Editing a minibinder against a YchJ-like protein from Geothermobacter

The surface this binder covers, on a YchJ-like middle NTF2-like domain-containing protein from Geothermobacter, runs across helices, strands and neighboring loops. It mixes greasy phenylalanine, leucine and methionine side chains with polar glutamines and glutamates. An 81-residue minibinder lay against it, mainly through its first and fourth helices. All structures and binding effects here are a prediction model's presumably reasonable guesses, and none was measured.

Target sequence: MKVQPMIAADPETLVRQRVEAFRRRDFGFIYDSYHPEALFRQQFPDRDGYLRYAKEEIASQMRIERFRILKARQRQERAEVIFHQLLMTASGAQESFEMALLERIGGRWLYLGSQRMDRAMFQGRPEELGFADFETAPERIFF

Starting binder: SEQEILLNFIKYFFSFFPLSDAAKELLIKLAEVSDEEFKKVYEENRELIEENSKNPTFTTLAGNTARHHGVSAEEADELSR

Backbone model:
């Protein structure tokens, strides 16, 4: 199945596109945005399997309530994007910072995964958060 | 390691989707046991697996543990019947 025309000129654009895809429940876009070496693909090796799961669980039990990119950096074909979000989930509201990891292949940015830090683990204002703060991040995630 | 990646994936999902404590403990154990012991542990817990067989989060994570141990989806289905 062909990836939707997804020409993210920069890593921030891909992150924004993924957020909008989650909001419109376009899980095909989410699946296709992942880098071929992403750990996500180890846990969801079958596209149709992910789509069924996401429609059953993610669509009904998770929603991105707030989202903003705080900062990004790029070195050659690798990029990191720090963003702040509030997720509404079946277990309650989850406020966090994430640092997305991305790589460009064939002129296209693809999503490797991210590191996550609960808002409560950072004592400053969101604008003060930097890349070094993720060196001790407690959790690696695959979305 | 592959096991650590699987465990992190499983535990990440516990924070978003409700599962009973017994179901969570079983999923962790299935990820941690050896390939040789996987089918035995799966069969020993058949009743709990059946209780959770309609929960898509549980069945997805259990299927991931089976795949980690080289067990096909069809074979894992048979174990849960």
């Amino acid at each position: 199945m062909k990836v939707q025309p997804m020409i993210a000129a920069d890593p921030e654009t891909l992150v924004r596109q993924r957020v909008e895809a989650f909001r419109r429940r376009d899980f095909g876009f989410i699946y296709d945005s992942y880098h071929p070496e992403a750990l996500f693909r180890q846990q969801f090796p079958d596209r149709d399997g992910y789509l069924r799961y996401a429609k059953e669980e993610i669509a009904s039990q998770m929603r991105i309530e707030r989202f903003r990119i705080l900062k990004a950096r790029q070195r050659q074909e690798r990029a990191e994007v720090i963003f702040h979000q509030l997720l509404m989930t079946a277990s309650g509201a989850q406020e966090s910072f994430e640092m997305a990891l991305l790589e460009r292949i064939g002129g296209r940015w693809l999503y490797l995964g991210s590191q996550r830090m609960d808002r409560a683990m950072f004592q400053g204002r969101p604008e003060e958060l930097g890349f070094a703060d993720f060196e001790t991040a407690p959790e690696r995630i695959f979305f | 390691s592959e096991q650590e990646i699987l465990l992190n994936f499983i535990k990440y999902f516990f924070s978003f989707f409700p599962l009973s404590d017994a179901a969570k403990e079983l999923l962790i154990k299935l990820a941690e046991v050896s390939d040789e012991e996987f089918k035995k542990v799966y069969e020993e817990n058949r009743e709990l697996i059946e209780e959770n067989s309609k929960n898509p989060t549980f069945t997805t994570l259990a299927g991931n543990t089976a795949r980690h141990h080289g067990v096909s989806a069809e074979e894992a289905d048979e174990l849960s019947r």

Each round edited the parent sequence, meaning the best design up to that point.

Round 1 tried T57I+T60Y in the binder's fourth helix. Thr57 hydrogen-bonded to target Tyr53 and Glu57, while Thr60 rested against target Phe44 and Tyr53. With these edits in the binder, predicted affinity fell sharply. The variant had no reliable position on the target. Isoleucine cannot make threonine's side-chain hydrogen bonds, and tyrosine may have been too large for position 60.

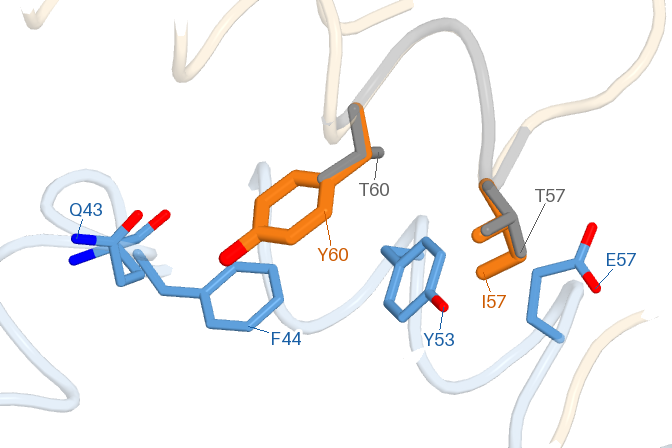
T57I+T60Y overlaid on the parent's pose near target Phe44, Tyr53 and Glu57, with old side chains gray, new ones orange and target residues blue. The close-ups each come from a single predicted structure, whose polar contacts are dashed; a bond that most other predictions lack is treated as absent in the text.

Round 2 made L6P+F16Q in the first helix. Leu6 only grazed target Gln43, whereas Phe16 lay across target Leu87, Thr89 and Gln94. The pair rendered the binder far less potent in the prediction, and no convincing complex emerged. Proline tends to break helices and glutamine gives up a broad hydrophobic face, so either could have been responsible.

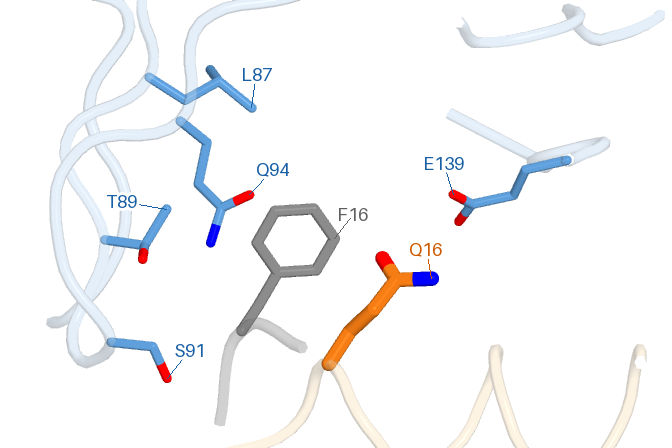
F16Q overlaid on the parent's pose, beside target Leu87, Thr89 and Gln94.

In round 3 came I5F+R67Y. Ile5, in the first helix, touched target Leu39 and Phe142. Arg67, in the fourth, hydrogen-bonded to the target backbone at Gln42 and Gln43 and leaned on Pro45. The edits seemed to diminish modelled affinity greatly, leaving the binding geometry uncertain. Tyrosine is probably a poor substitute for arginine's long reach to backbone carbonyls, and a ring at position 5 may have crowded its neighbors.

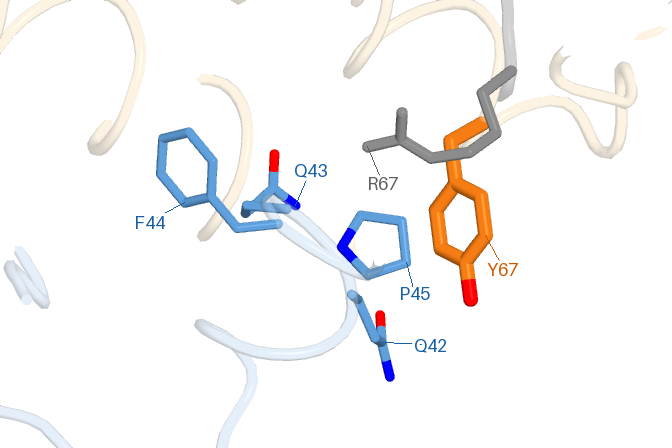
R67Y beside target Gln42, Gln43, Phe44 and Pro45.

Round 4 tested F9M+P18L. Phe9, in the first helix, nestled against target Gln43, Phe44 and Phe142, and Pro18, in the following loop, met target Ala90. The computed verdict was strongly detrimental. No dependable contacts could be read, but both edits replaced rigid rings with flexible side chains, which may have loosened the fit.

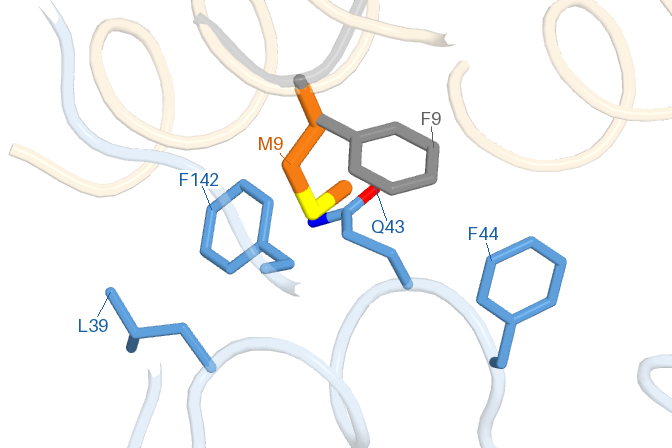
F9M overlaid on the parent's pose, among target Leu39, Gln43, Phe44 and Phe142.

Round 5 introduced Y12F+N64Q. Tyr12 of the first helix sat against target Ile141 and Phe143, and Asn64 of the fourth hydrogen-bonded to target Gln43. Once these went in, predicted affinity fell, and the binder's placement became doubtful. The edits only removed a hydroxyl and added a methylene, suggesting that at least one of these positions is sensitive to fine detail.

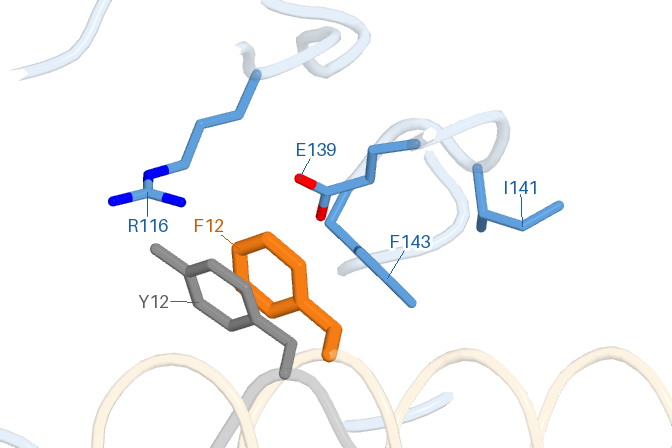
Y12F near target Arg116, Ile141 and Phe143.

Round 6 was I5K+T57K, changing the isoleucine beside target Leu39 and Phe142 and the threonine bonded to target Tyr53 and Glu57. The lysines made for a much weaker predicted binder, with no settled position. A charge may be unwelcome at the greasy position 5, and any attraction between Lys57 and target Glu57 was apparently too little to rescue the pair.

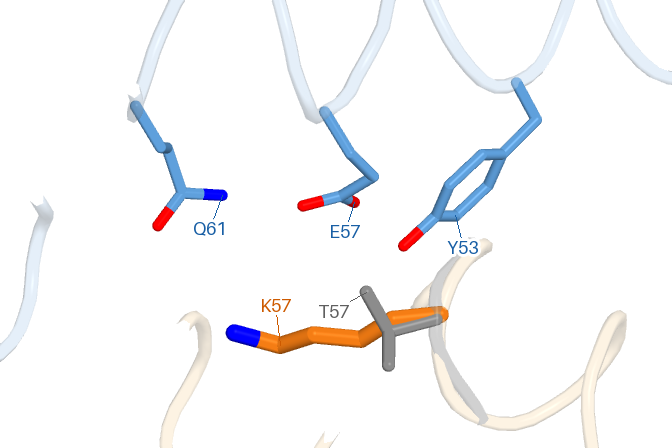
T57K overlaid on the parent's pose, near target Tyr53, Glu57 and Gln61.

Round 7 combined F9L+I49V. Phe9 contacted target Gln43, Phe44 and Phe142, while Ile49, in the third helix, had no steady contact with the target. The combination appeared to cut computed affinity severely, and gave no trustworthy complex. Leucine may not fill the space of an aromatic ring, although an effect of Val49 on the binder's fold cannot be excluded.

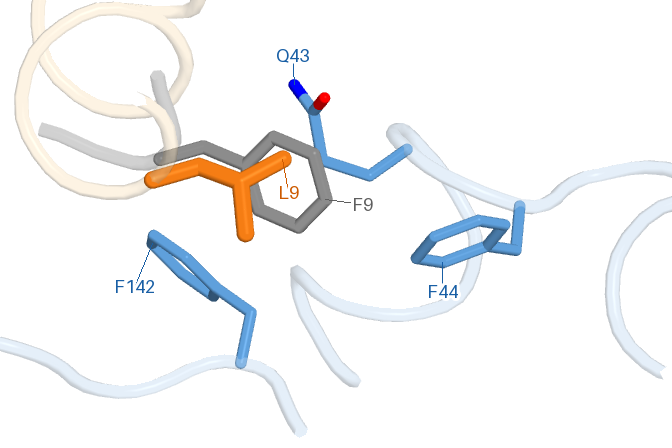
F9L beside target Gln43, Phe44 and Phe142.

Round 8 put F17V+P18Q into the loop after the first helix. Phe17 lay against target Glu57, Gln61 and Met62, and Pro18 against target Ala90. The prediction judged the variant detrimental and could not place it securely. Valine probably lacked phenylalanine's reach, and losing proline may have slackened the loop.

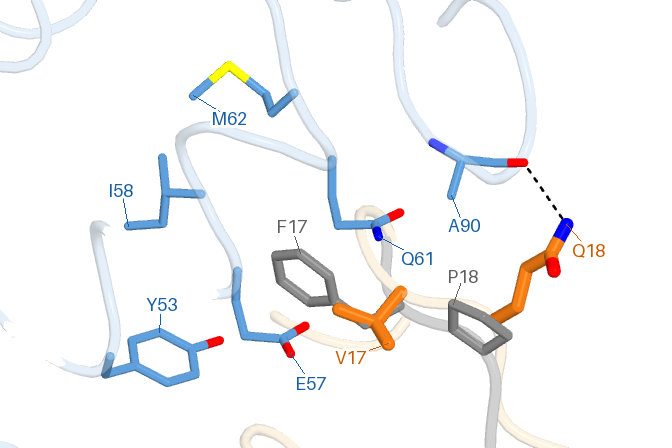
F17V+P18Q near target Glu57, Gln61, Met62 and Ala90.

Round 9 brought F9T+N55R. Phe9 sat on target Gln43, Phe44 and Phe142, and the loop residue Asn55 just brushed target Glu57. With both edits in place, expected affinity dropped steeply, and no clear binding mode remained. Methionine, leucine and threonine at position 9 had now all fared poorly, which hints that the ring matters, though each came with a second edit.

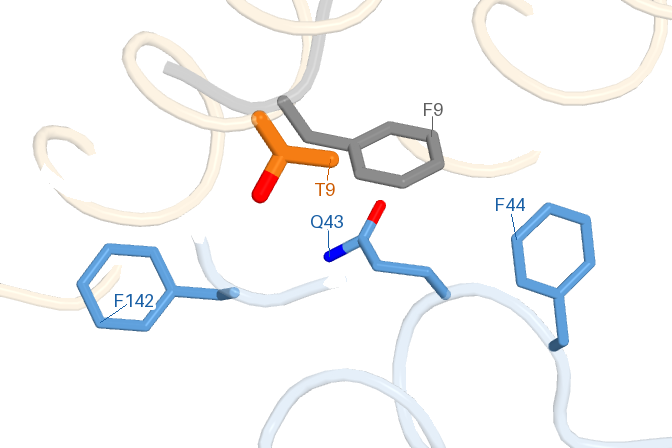
F9T beside target Gln43, Phe44 and Phe142.

Round 10 tried I5Y+N64Y, replacing the isoleucine on target Leu39 and Phe142 and the asparagine bonded to target Gln43. The tyrosines rendered the modelled binder far less potent. Its position was unresolved, but bulky rings may have fitted badly at either site.

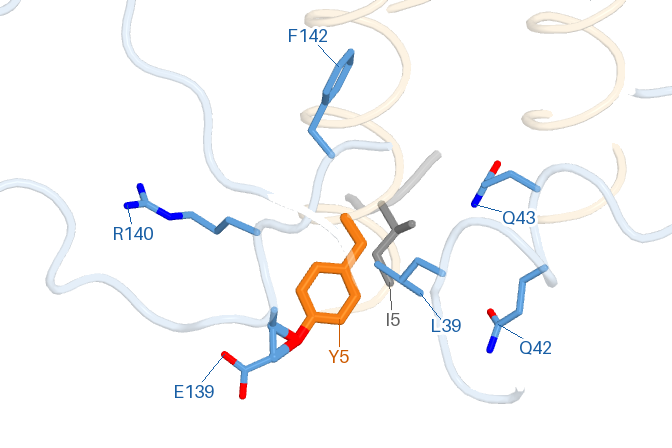
I5Y near target Leu39, Gln42, Gln43 and Phe142.

Round 11 made I5V+T60V. Ile5 touched target Leu39 and Phe142, and Thr60 faced the rings of target Phe44 and Tyr53. The pair seemed to enhance predicted affinity greatly, and the variant became the parent sequence. Val5 kept only Leu39, while Val60 kept both aromatic partners. Elsewhere, binder Phe9 gained target Phe143, and binder Phe16 gained target Arg116. Valine has threonine's shape with a methyl in place of the hydroxyl, which plausibly suits an aromatic patch, but neither edit was tested alone.

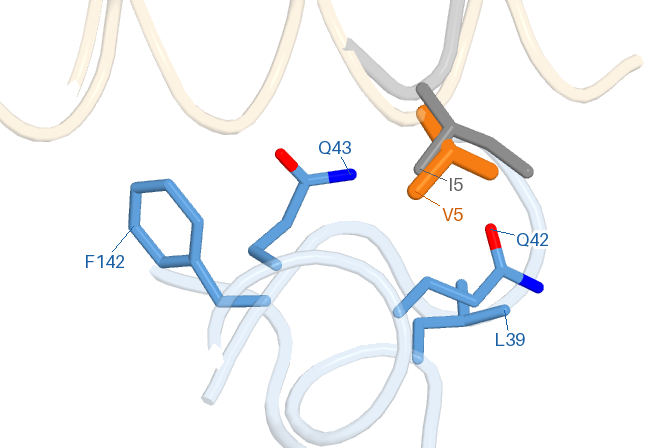
I5V near target Leu39, Gln42, Gln43 and Phe142.

Round 12 applied V5Q+R67K to this new parent. Val5 touched target Leu39, and Arg67 bonded to the backbone of target Gln42 and Gln43 while resting on Pro45. The computed verdict was heavily detrimental. Gln5 still reached Leu39, but Lys67 kept only the bond to Gln42. Binder Phe9 also lost target Phe143, although binder Thr57 gained a hydrogen bond to target Glu57 and binder Asn64 settled against target Gln43. Lysine probably could not bridge the backbone as arginine's forked tip did, and polar glutamine may have suited Leu39 poorly.

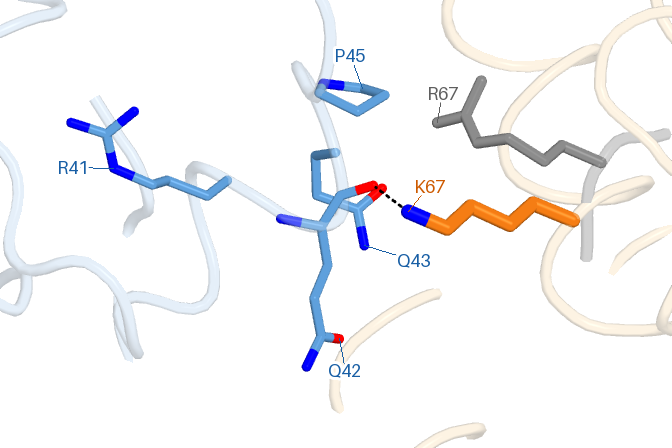
R67K beside target Arg41, Gln42, Gln43 and Pro45.

Round 13 tested L6T+N64D. Leu6 skimmed target Gln43, and Asn64 hydrogen-bonded to both the backbone and side chain of that residue. When these entered the binder, predicted affinity plunged, with no credible complex to inspect. Aspartate lacks asparagine's hydrogen-bond donor, and threonine favors helices less than leucine does, so both may have contributed.

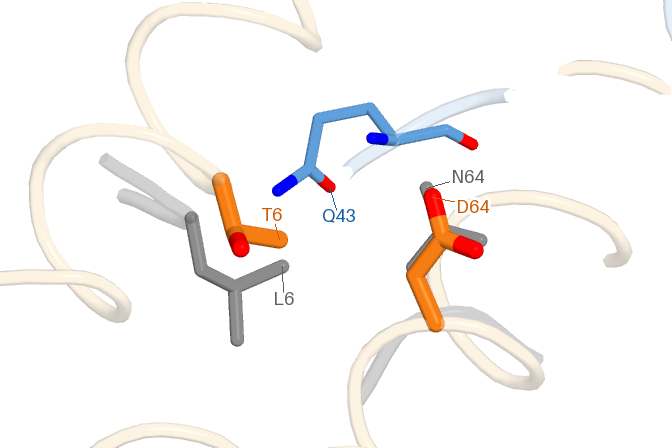
L6T+N64D overlaid on the parent's pose, around target Gln43.

Round 14 was Y12Q+F17Q. Tyr12 lay on target Phe143, and Phe17 on target Glu57, Ile58, Gln61 and Met62. The glutamines left the binder much less potent in the model and without a firm placement. Trading aromatic faces for flexible amides likely removed useful hydrophobic packing.

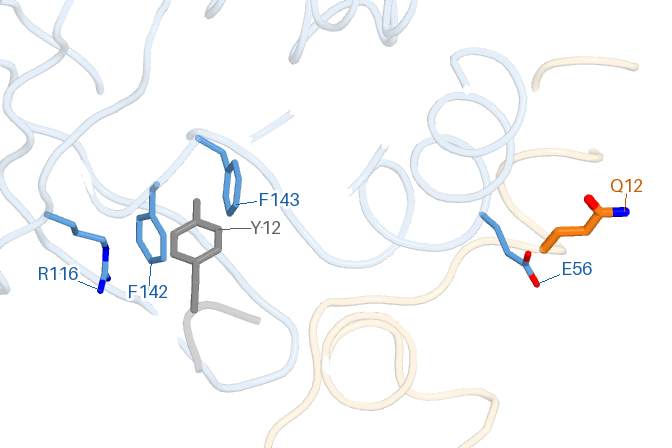
Y12Q overlaid on the parent's pose, near target Arg116, Phe142 and Phe143.

Round 15 introduced F16D+N64H. In this parent Phe16 sat among target Met62, Leu87, Gln94 and Arg116, and Asn64 held target Gln43. The edits seemed to diminish computed affinity drastically, and the new contacts could not be established. Burying aspartate beside methionine and leucine would be costly even with an arginine nearby, and histidine may not have matched asparagine's bonding geometry.

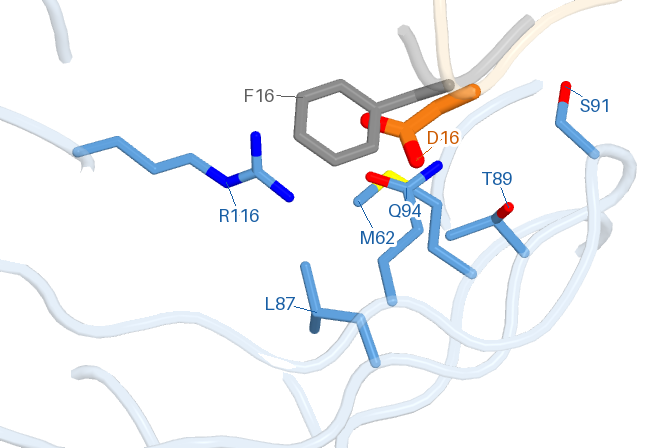
F16D overlaid on the parent's pose, among target Met62, Leu87, Gln94 and Arg116.

Round 16 made F16Y+P18G, changing that same phenylalanine and the proline on target Ala90. The predicted verdict was detrimental. Tyr16 lay against target Leu87, Thr89 and Gln94 and hydrogen-bonded to Arg116, but lost Met62. Gly18 left target Ala90 and only grazed Ser91. The new bond apparently did not offset the lost packing or a floppier loop.

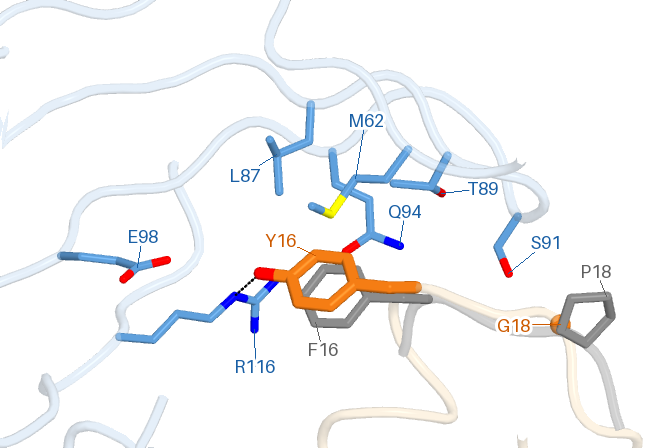
F16Y+P18G near target Met62, Leu87, Ser91, Gln94 and Arg116.

Round 17 tried V5I+E43K. Val5 touched target Leu39, while the binder's Glu43, in the third helix, made no lasting contact with the target. With these edits, predicted affinity rose, and both passed into the parent sequence. The restored Ile5 reached target Ile141 and Phe143 as well as Leu39, and Lys43 stayed off the interface. The broader packing is a plausible reason, though the charge reversal may have contributed. The result also suggests that round 11's gain did not depend on Val5.

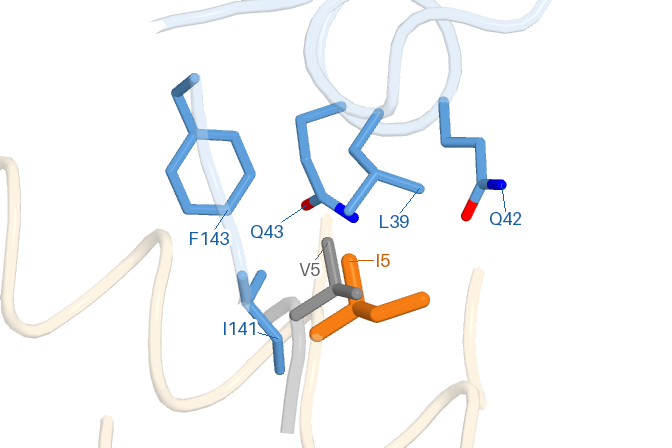
V5I near target Leu39, Ile141 and Phe143.

Round 18 combined F13L+E50K. Phe13, in the first helix, pressed against target Phe44 and Tyr53, and Glu50, in the third, had no steady partner on the target. The pair rendered the binder more potent in the prediction, and both edits were kept. Leu13 merely brushed Tyr53, and Lys50 stayed clear of the target. Binder Thr57 gained hydrogen bonds to target Glu57 but lost its packing against Tyr53, and binder Arg67 lost its bond to the backbone of target Gln43. These mixed changes do not clearly explain the gain.

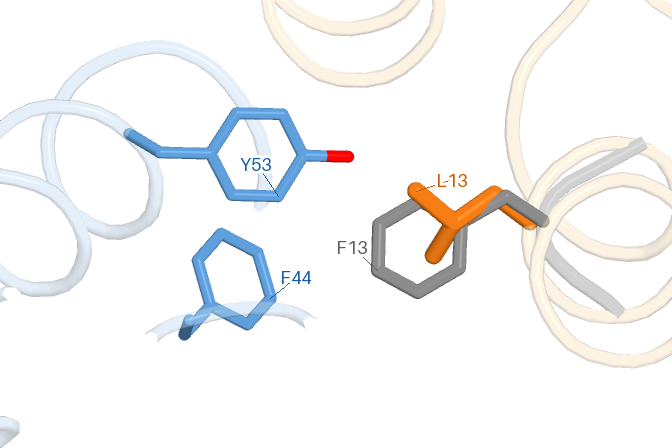
F13L beside target Phe44 and Tyr53.

The round 18 variant was the best of the series, with far better predicted binding than the start and a confidently modelled interface. It differed from the starting binder by F13L+E43K+E50K+T60V, position 5 having returned to isoleucine.

Final binder: SEQEILLNFIKYLFSFFPLSDAAKELLIKLAEVSDEEFKKVYKENRELIKENSKNPTFTVLAGNTARHHGVSAEEADELSR

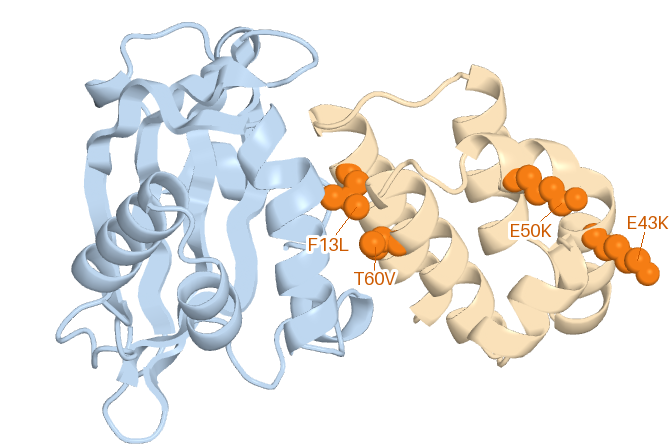
The final complex, with the target pale blue, the binder pale orange and the side chains that differ from the start as orange spheres.

Because the edits always came in pairs, advice about any single position is an inference. Along the binder's first helix and the following loop, the predictions favor a hydrophobic face. That means a branched aliphatic residue at position 5 for target Leu39, Phe9 and Tyr12 around target Phe143, Phe16 against target Met62, Leu87 and Arg116, Phe17 beside target Ile58 and Met62, and a rigid Pro18 on target Ala90. Position 13 did not need a ring, at least alongside Lys50.

On the fourth helix, the predictions favor a compact, nonpolar Val60 against target Phe44 and Tyr53, flanked by well-matched hydrogen bonds: Thr57 to target Tyr53 and Glu57, Asn64 to target Gln43, and Arg67 to the target backbone at Gln42. Lysines at binder positions 43 and 50 accompanied gains without steady target contact. The predictions disfavor variants that put polar or charged residues on the hydrophobic face, place rings at positions 5 or 60, insert proline into the first helix or remove it from the loop, or replace Asn64 or Arg67, even with close chemical relatives.